The target is a macro domain-containing protein: MSAKRDIFVFGSNLAGRHGGGAARFALDNHGAVYGQGIGLQGNSYGIPTKDFYIETLPLDIIEDHVCSFKAFARQHDELTFYVTPIGCGLAGYKRPQIRPMFADMPSNCRFAETWDEAD

Our starting binder is a nanobody, numbered sequentially along its chain: EVQLVESGGGVVQPGGSLRLSCAASGFSISDFVMYWYRQAAGIERELIAAITLSGYADYVDSVKGRFTISRDNSENTMYLQMNSLRAEDTGLYYCATALSPRGSSGYNYWGQGTLVTVSS

Predicted starting complex, target first:
């Protein structure tokens, strides 16, 4: 049985320009890949909250990306995902707008401590 | 085993059209956002289009209005309709999704791509 890898789940833009906030943190600390806006990269996973031009996506489109993340997580029970409050930094949403998207997340997903911080 | 196979590339004149296909096996595309990348010679691959589970499509400005991404979940296949092709559209076209082999740090499954050449 291999040791589980911990995966830092962050809000990204579709262009993969990890220039600030959680995306820059993922680039500097968790092996995120510049130019890759979506999916597993190093020990991190990007969920787009902004488009190709770094403009905030509508909530229903972010939710589509969250659903794809949950499907990925269900197929990768060898990984443990620590989900940050995506969309609540530079993208400008509040935690109560985003949190419900994760209500039925797979058992290998955890909410990161940053959810406890004020908006 | 997860595989993505691109097809439909070829040589066309400027202003022409091509339809690319991405046949998926080993998983159902119905649960995933699907994407097209392209790679011109000497340049890194760039994401050019994405289509969500609900069918919302997003494009880079350089292809908006000319390219249409679509999906057929019953055929487990994604498409890229390319109209009004220009010389700068020349390159290898790859499909992708955010699904990785177990135990890998890779981002996507990749195929060999399908070559599009726009020349007179």

Every structure here, and every verdict on whether binding rises, falls or stays level, is computed rather than measured.

## Variant 1: F32N

We begin in the binder's CDR1 loop, where Phe32 rests against the target's helical residues Ala71 and Phe72. With F32N, predicted binding deteriorates sharply versus the starting design, which remains our current lead.

The variant cannot be placed on the target with confidence, so we have no new contacts to inspect. A small, polar asparagine is probably a poor substitute for a ring covering a hydrophobic patch.

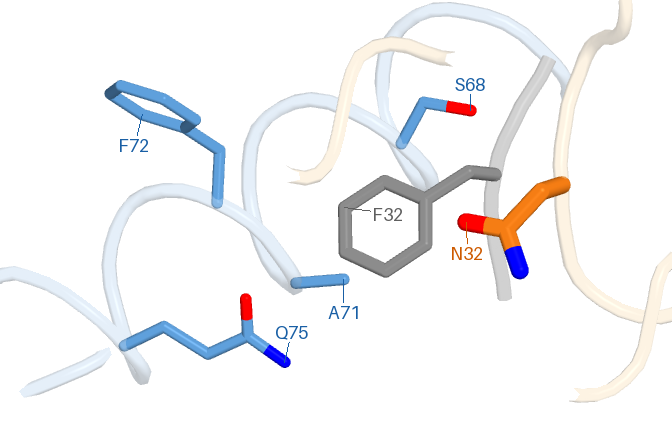
F32N, with the old side chain in gray, the new one in orange, and target Ser68, Ala71, Phe72 and Gln75 in blue. Each close-up shows one of several predicted models, with close polar atoms joined by dashes; the discussion ignores those that don't recur across predictions.

## Variant 2: L53Y

Here we examine L53Y in CDR2, where the leucine only grazes target Asp64, Cys67 and Ser68. Predicted binding is greatly diminished, and we keep the leucine.

Again, no reliable bound arrangement emerges. Perhaps there is too little room beside the target helix for a rigid aromatic ring.

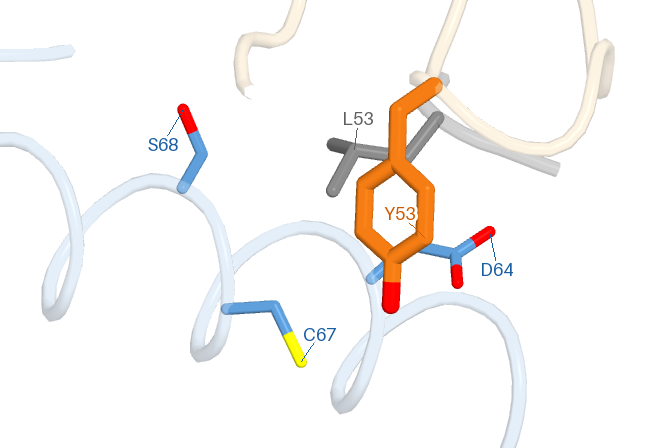
L53Y beside target Asp64, Cys67 and Ser68.

## Variant 3: T52H

Next door, binder Thr52 lies against target Asp64 and hydrogen-bonds to it. Modeling suggests that, upon T52H, the binder loses a great deal of affinity, so the current lead stands.

The histidine touches target Ile61, Asp64 and His65, but the hydrogen bond is gone. Broader contact apparently cannot replace a small hydroxyl well placed beside a carboxylate.

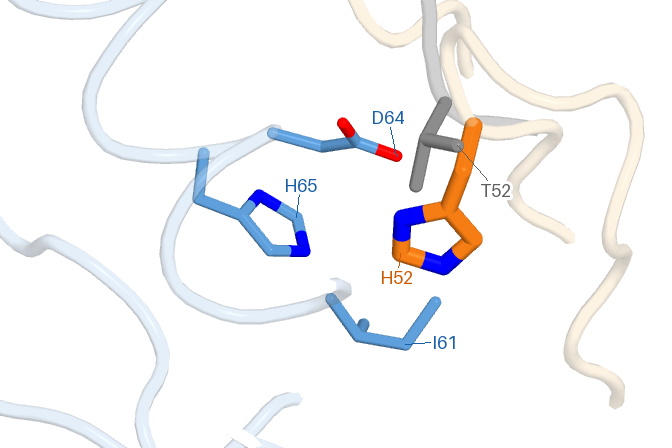
T52H with target Ile61, Asp64 and His65.

## Variant 4: S105L

Now to CDR3, where Ser105 lightly brushes target Arg5, Leu40, Gln41 and Gly42. When S105L is introduced into the current lead, predicted binding is essentially unchanged, and we leave it aside.

Leu105 forms a backbone-to-backbone hydrogen bond with target Gly42. Its side chain finds no firm packing, which may be why the extra bulk brings no benefit.

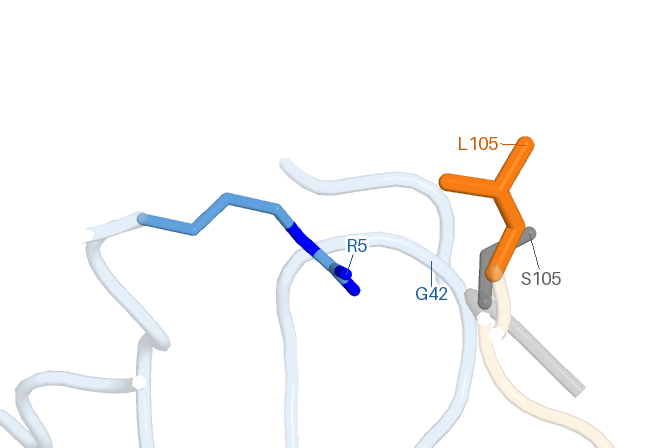
S105L near target Arg5 and Gly42.

## Variant 5: L99V

Leu99, also in CDR3, makes glancing contact with target Phe72, Gln75 and His76. With L99V, computed binding deteriorates versus the current lead, so leucine stays.

Valine still skims Phe72 and Gln75. Elsewhere, binder Asn108 gains a hydrogen bond to the target's Ile38 backbone, while binder Arg102 loses its bond to the Gln75 backbone and its packing against target Glu78. The cost may come from a shift in the surrounding loop.

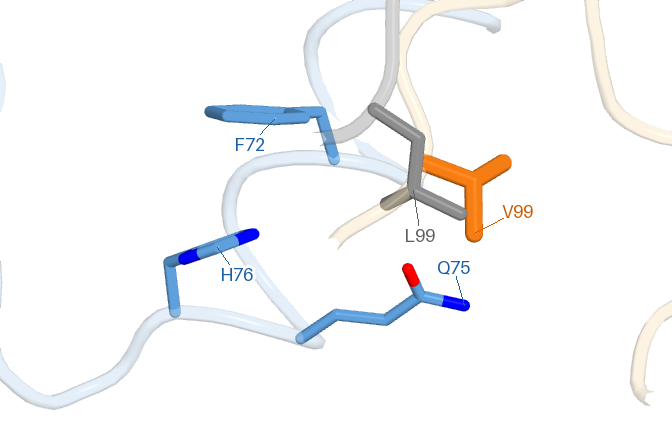
L99V alongside target Phe72, Gln75 and His76.

## Variant 6: L53N

We return to binder Leu53, at the fringe of target Asp64, Cys67 and Ser68, to examine L53N. Predicted binding is practically unaffected, and the current lead is retained.

Asparagine keeps light contact with Asp64 and Cys67. Set beside the tyrosine result, this suggests that size matters more here than hydrophobicity.

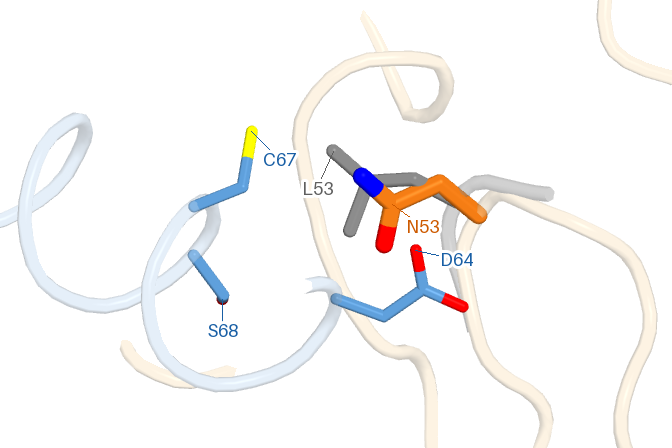
L53N with target Asp64, Cys67 and Ser68.

## Variant 7: G103A

Gly103 in CDR3 sits just within reach of target Arg5 and Glu78. Modeling suggests that G103A costs the binder affinity, so we keep glycine.

Alanine makes no lasting target contact. Binder Leu99 gains packing against target Gln75, but binder Arg102 loses its hydrogen bond to that residue's backbone, its salt bridge to target Asp77 and its packing against Glu78. Glycine may permit a backbone shape that positions the arginine.

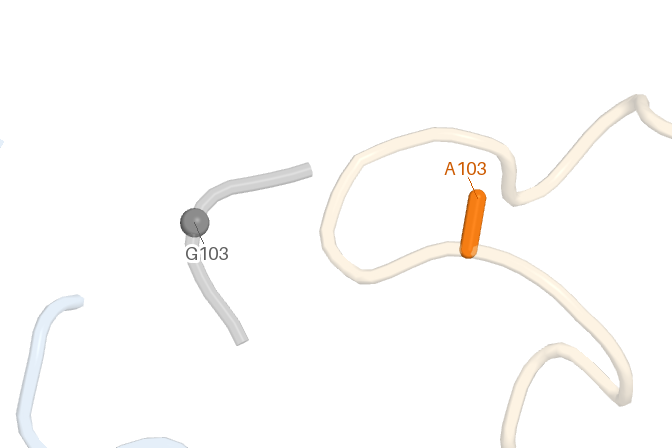
G103A, with the old binder superimposed on the new pose and no target residue near enough to draw.

## Variant 8: Y107T

Tyr107 in CDR3 leans on target Gln36 and Ile38 and hydrogen-bonds to the Ile38 backbone. When Y107T is introduced, predicted binding is improved, and this variant becomes the current lead.

Yet threonine has no steady contact with the target, so the contacts do not explain the gain. One possibility is that a smaller residue lets the loop settle more comfortably.

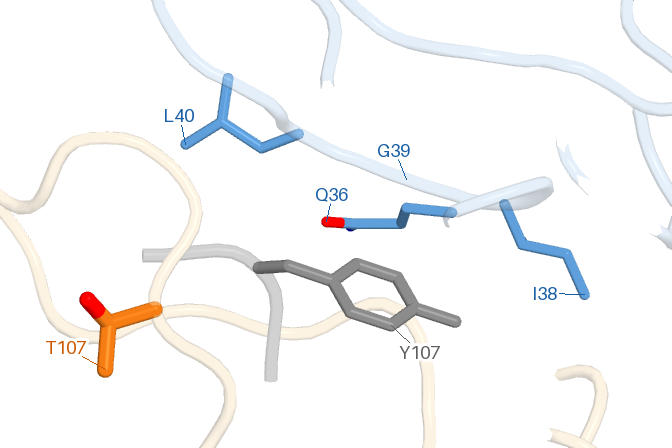
Y107T with target Gln36, Ile38, Gly39 and Leu40.

## Variant 9: S100D

Carrying Y107T forward, we turn to CDR3's Ser100, whose backbone hydrogen-bonds to target His76. With S100D, modeled binding deteriorates severely versus the current lead, and serine stays.

Aspartate only brushes target Phe72 and His76. Binder Arg102 loses its salt bridge to target Asp77 and its packing against Glu78, and binder Leu53 loses packing against target Asp64. A negative charge is plausibly unwelcome near the acidic Asp77 and Glu78.

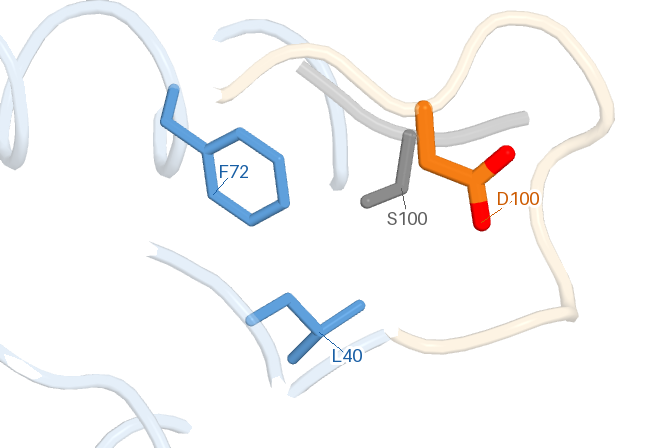
S100D near target Leu40 and Phe72.

## Variant 10: L99V with Y107T

Here we examine L99V in the current lead, where binder Leu99 now sits against target Phe72. Predicted binding is diminished, and the substitution is dropped.

Valine makes only faint contact with target Phe72 and Gln75, and the backbone of binder Ser104 loses its hydrogen bond to target Arg5. In both backgrounds, then, this shorter, beta-branched residue seems to disturb other parts of CDR3.

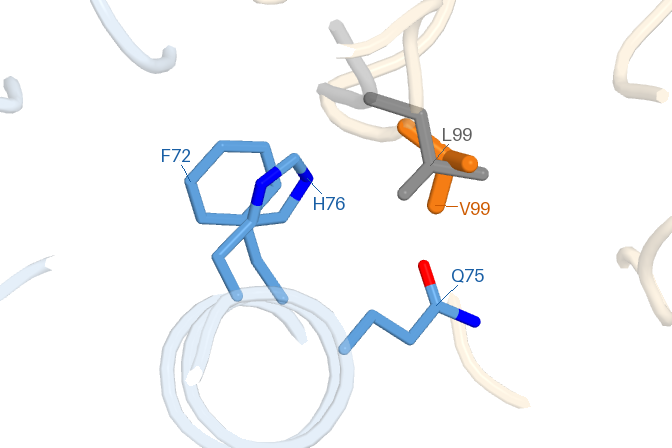
L99V with target Phe72, Gln75 and His76.

## Variant 11: L99W

What about replacing that same leucine, resting on target Phe72, with tryptophan? Modeling suggests that, upon L99W, the binder retains about the same affinity, and the current lead does not change.

Trp99 trades the Phe72 packing for a hydrogen bond to target Gln75. Binder Asp31 gains a backbone hydrogen bond to target Ser68 and contact with Ala71, while binder Leu53 meets target Cys67. These changes appear to balance out.

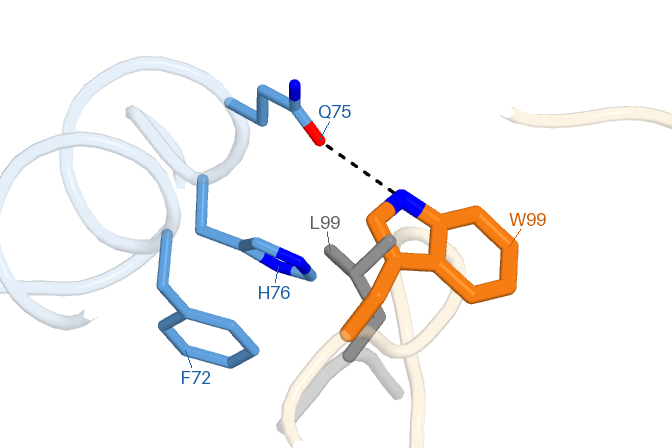
L99W beside target Phe72, Gln75 and His76.

## Variant 12: P101S

Pro101 in CDR3 has only a passing contact with target His76. When P101S enters the current lead, computed binding is weakened, so proline stays.

Serine grazes His76 just as lightly. Binder Val33 even gains packing against target Ser68, as does binder Leu47 against target Leu14 and Ile38. The contacts leave the loss unexplained, though proline's rigidity may help hold the loop in shape.

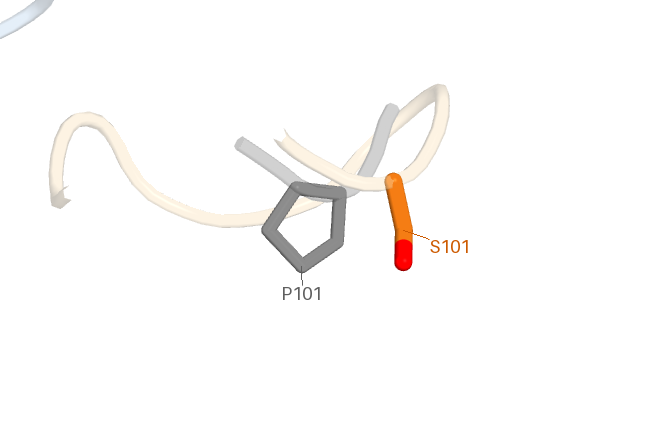
P101S, with no target residue close enough to show.

## Variant 13: R102Y

CDR3's Arg102 forms salt bridges with target Asp77 and Glu78, lies along Glu78, and hydrogen-bonds to the Gln75 backbone. With R102Y, predicted binding falls far below that of the current lead, which we keep.

Tyrosine loses all of these interactions and merely skims target Gln36. The backbone bond from binder Ser100 to target His76 also disappears. This acidic loop of the target probably needs a long, positively charged partner.

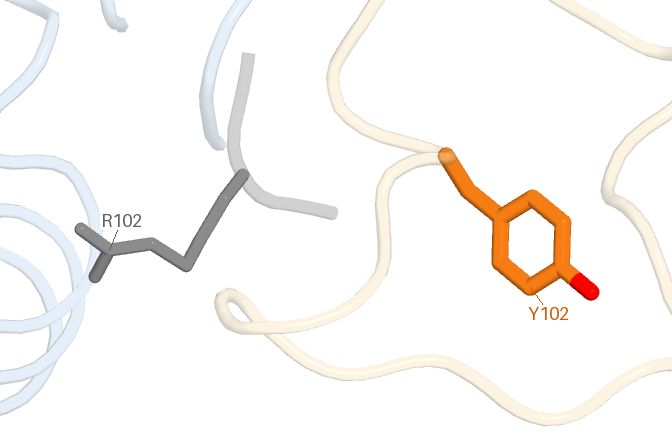
R102Y, with the old binder overlaid on the new pose and no target residue within drawing range.

## Variant 14: D58V

Here we examine D58V in CDR2. The aspartate contacts target Leu14 and Phe52, but sits close to the like charge of target Asp51. Predicted binding is essentially unaffected, and the substitution is not carried forward.

Valine removes the charge and keeps Phe52, but loses Leu14. Binder Phe32 shifts its packing from target Phe72 to Ser68, and binder Val33 picks up target Asp64. A hydrogen bond appears between binder Tyr35 and target His65, while one between binder Asp61 and target Tyr53 is lost. Any relief from repulsion may be offset by the lost contacts.

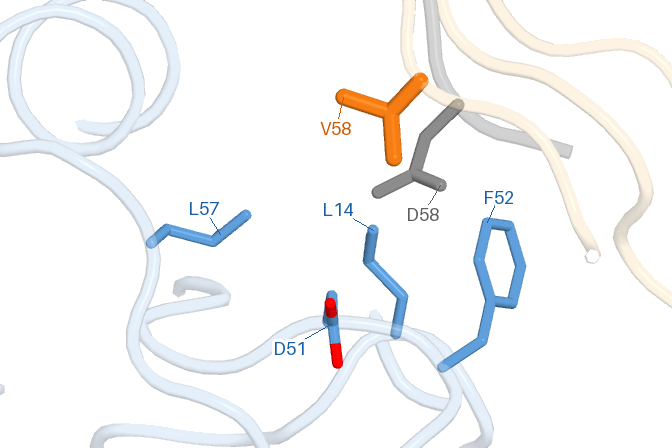
D58V among target Leu14, Asp51, Phe52 and Leu57.

## Variant 15: Y56V

Nearby in CDR2, Tyr56 rests on target Ile61. Modeling suggests that the binder loses affinity upon Y56V, so tyrosine is retained.

Valine still contacts Ile61, so no change of partner accounts for the result. The broad ring may simply cover that hydrophobic side chain more fully.

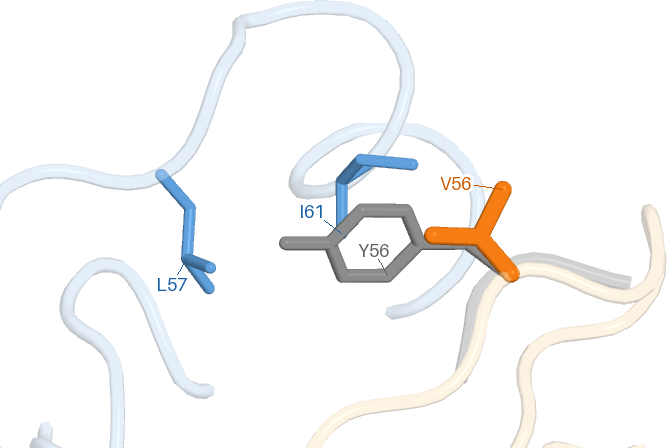
Y56V near target Leu57 and Ile61.

## Variant 16: S105Y

Back in CDR3, Ser105 now makes only slight contact with target Arg5 and Gly42. When S105Y is introduced, predicted binding is improved, giving a new current lead that also carries Y107T.

Tyr105 packs against both residues and forms a backbone-to-backbone hydrogen bond with Gly42, while binder Ser100 gains packing against target Phe72. Remember that leucine made the same hydrogen bond without a predicted benefit. That points to the added packing as the likely source of the gain, although leucine was tested without Y107T.

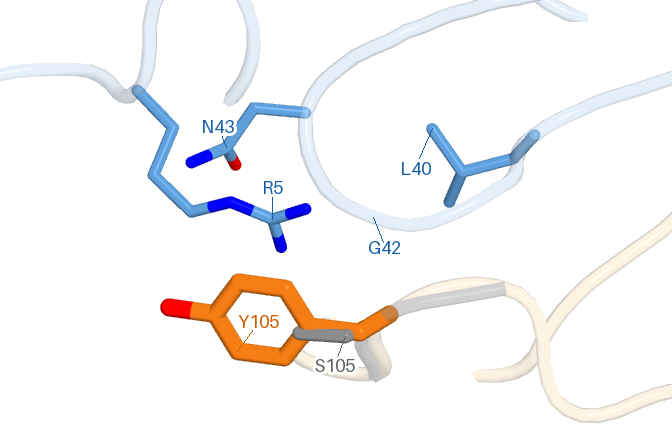
S105Y with target Arg5, Leu40, Gly42 and Asn43.

## Variant 17: S100L

Binder Ser100 now nestles against target Phe72, with its backbone bonded to target His76. With S100L, computed binding deteriorates steeply versus the current lead, and we keep serine.

Leucine preserves the His76 bond but loses the Phe72 packing. Binder Val33, Leu47 and Leu99 gain contacts, yet binder Asp61 and Tyr105 lose their backbone hydrogen bonds to target Tyr53 and Gly42, respectively, and binder Arg102 no longer lies along target Glu78. Since both aspartate and leucine fare badly, this position probably has room only for a small residue.

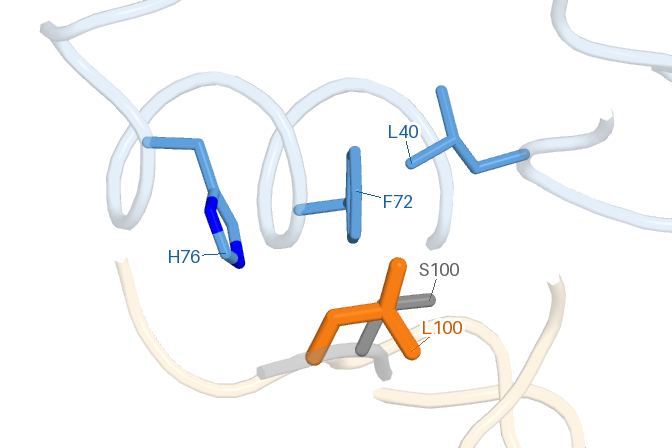
S100L beside target Leu40, Phe72 and His76.

## What the predictions favor

The best design overall carries Y107T and S105Y: EVQLVESGGGVVQPGGSLRLSCAASGFSISDFVMYWYRQAAGIERELIAAITLSGYADYVDSVKGRFTISRDNSENTMYLQMNSLRAEDTGLYYCATALSPRGSYGTNYWGQGTLVTVSS

It is predicted to bind better than the starting nanobody, with moderate confidence in the modeled interface.

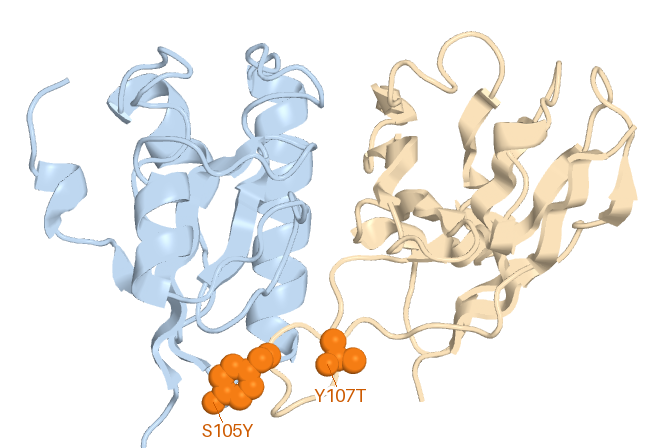
The whole final complex, with the target in pale blue, the binder in pale orange, and the side chains introduced by S105Y and Y107T as orange spheres.

So what does this target want? Along its helix, the predictions favor aromatic side chains at binder positions 32 and 56, covering target Ala71 and Ile61, and a small hydrogen-bond donor at 52 for target Asp64. Binder Val33, Tyr35 and Ser54 also make contact, as do framework residues Leu47, Val60 and Asp61, though none was varied.

In CDR3, they favor arginine at 102 facing target Asp77 and Glu78, with a small serine at 100, proline at 101 and glycine at 103 probably shaping the loop. They also favor tyrosine at 105 against target Arg5 and Gly42, and threonine over tyrosine at 107.

They argue against large rings at binder positions 52 and 53, valine at 56 or 99, bulk or negative charge at 100, and giving up the ring at 32 or the charge at 102. Above all, they favor adding packing where it leaves the existing hydrogen bonds and salt bridges of the binder's Thr52 and Arg102 intact.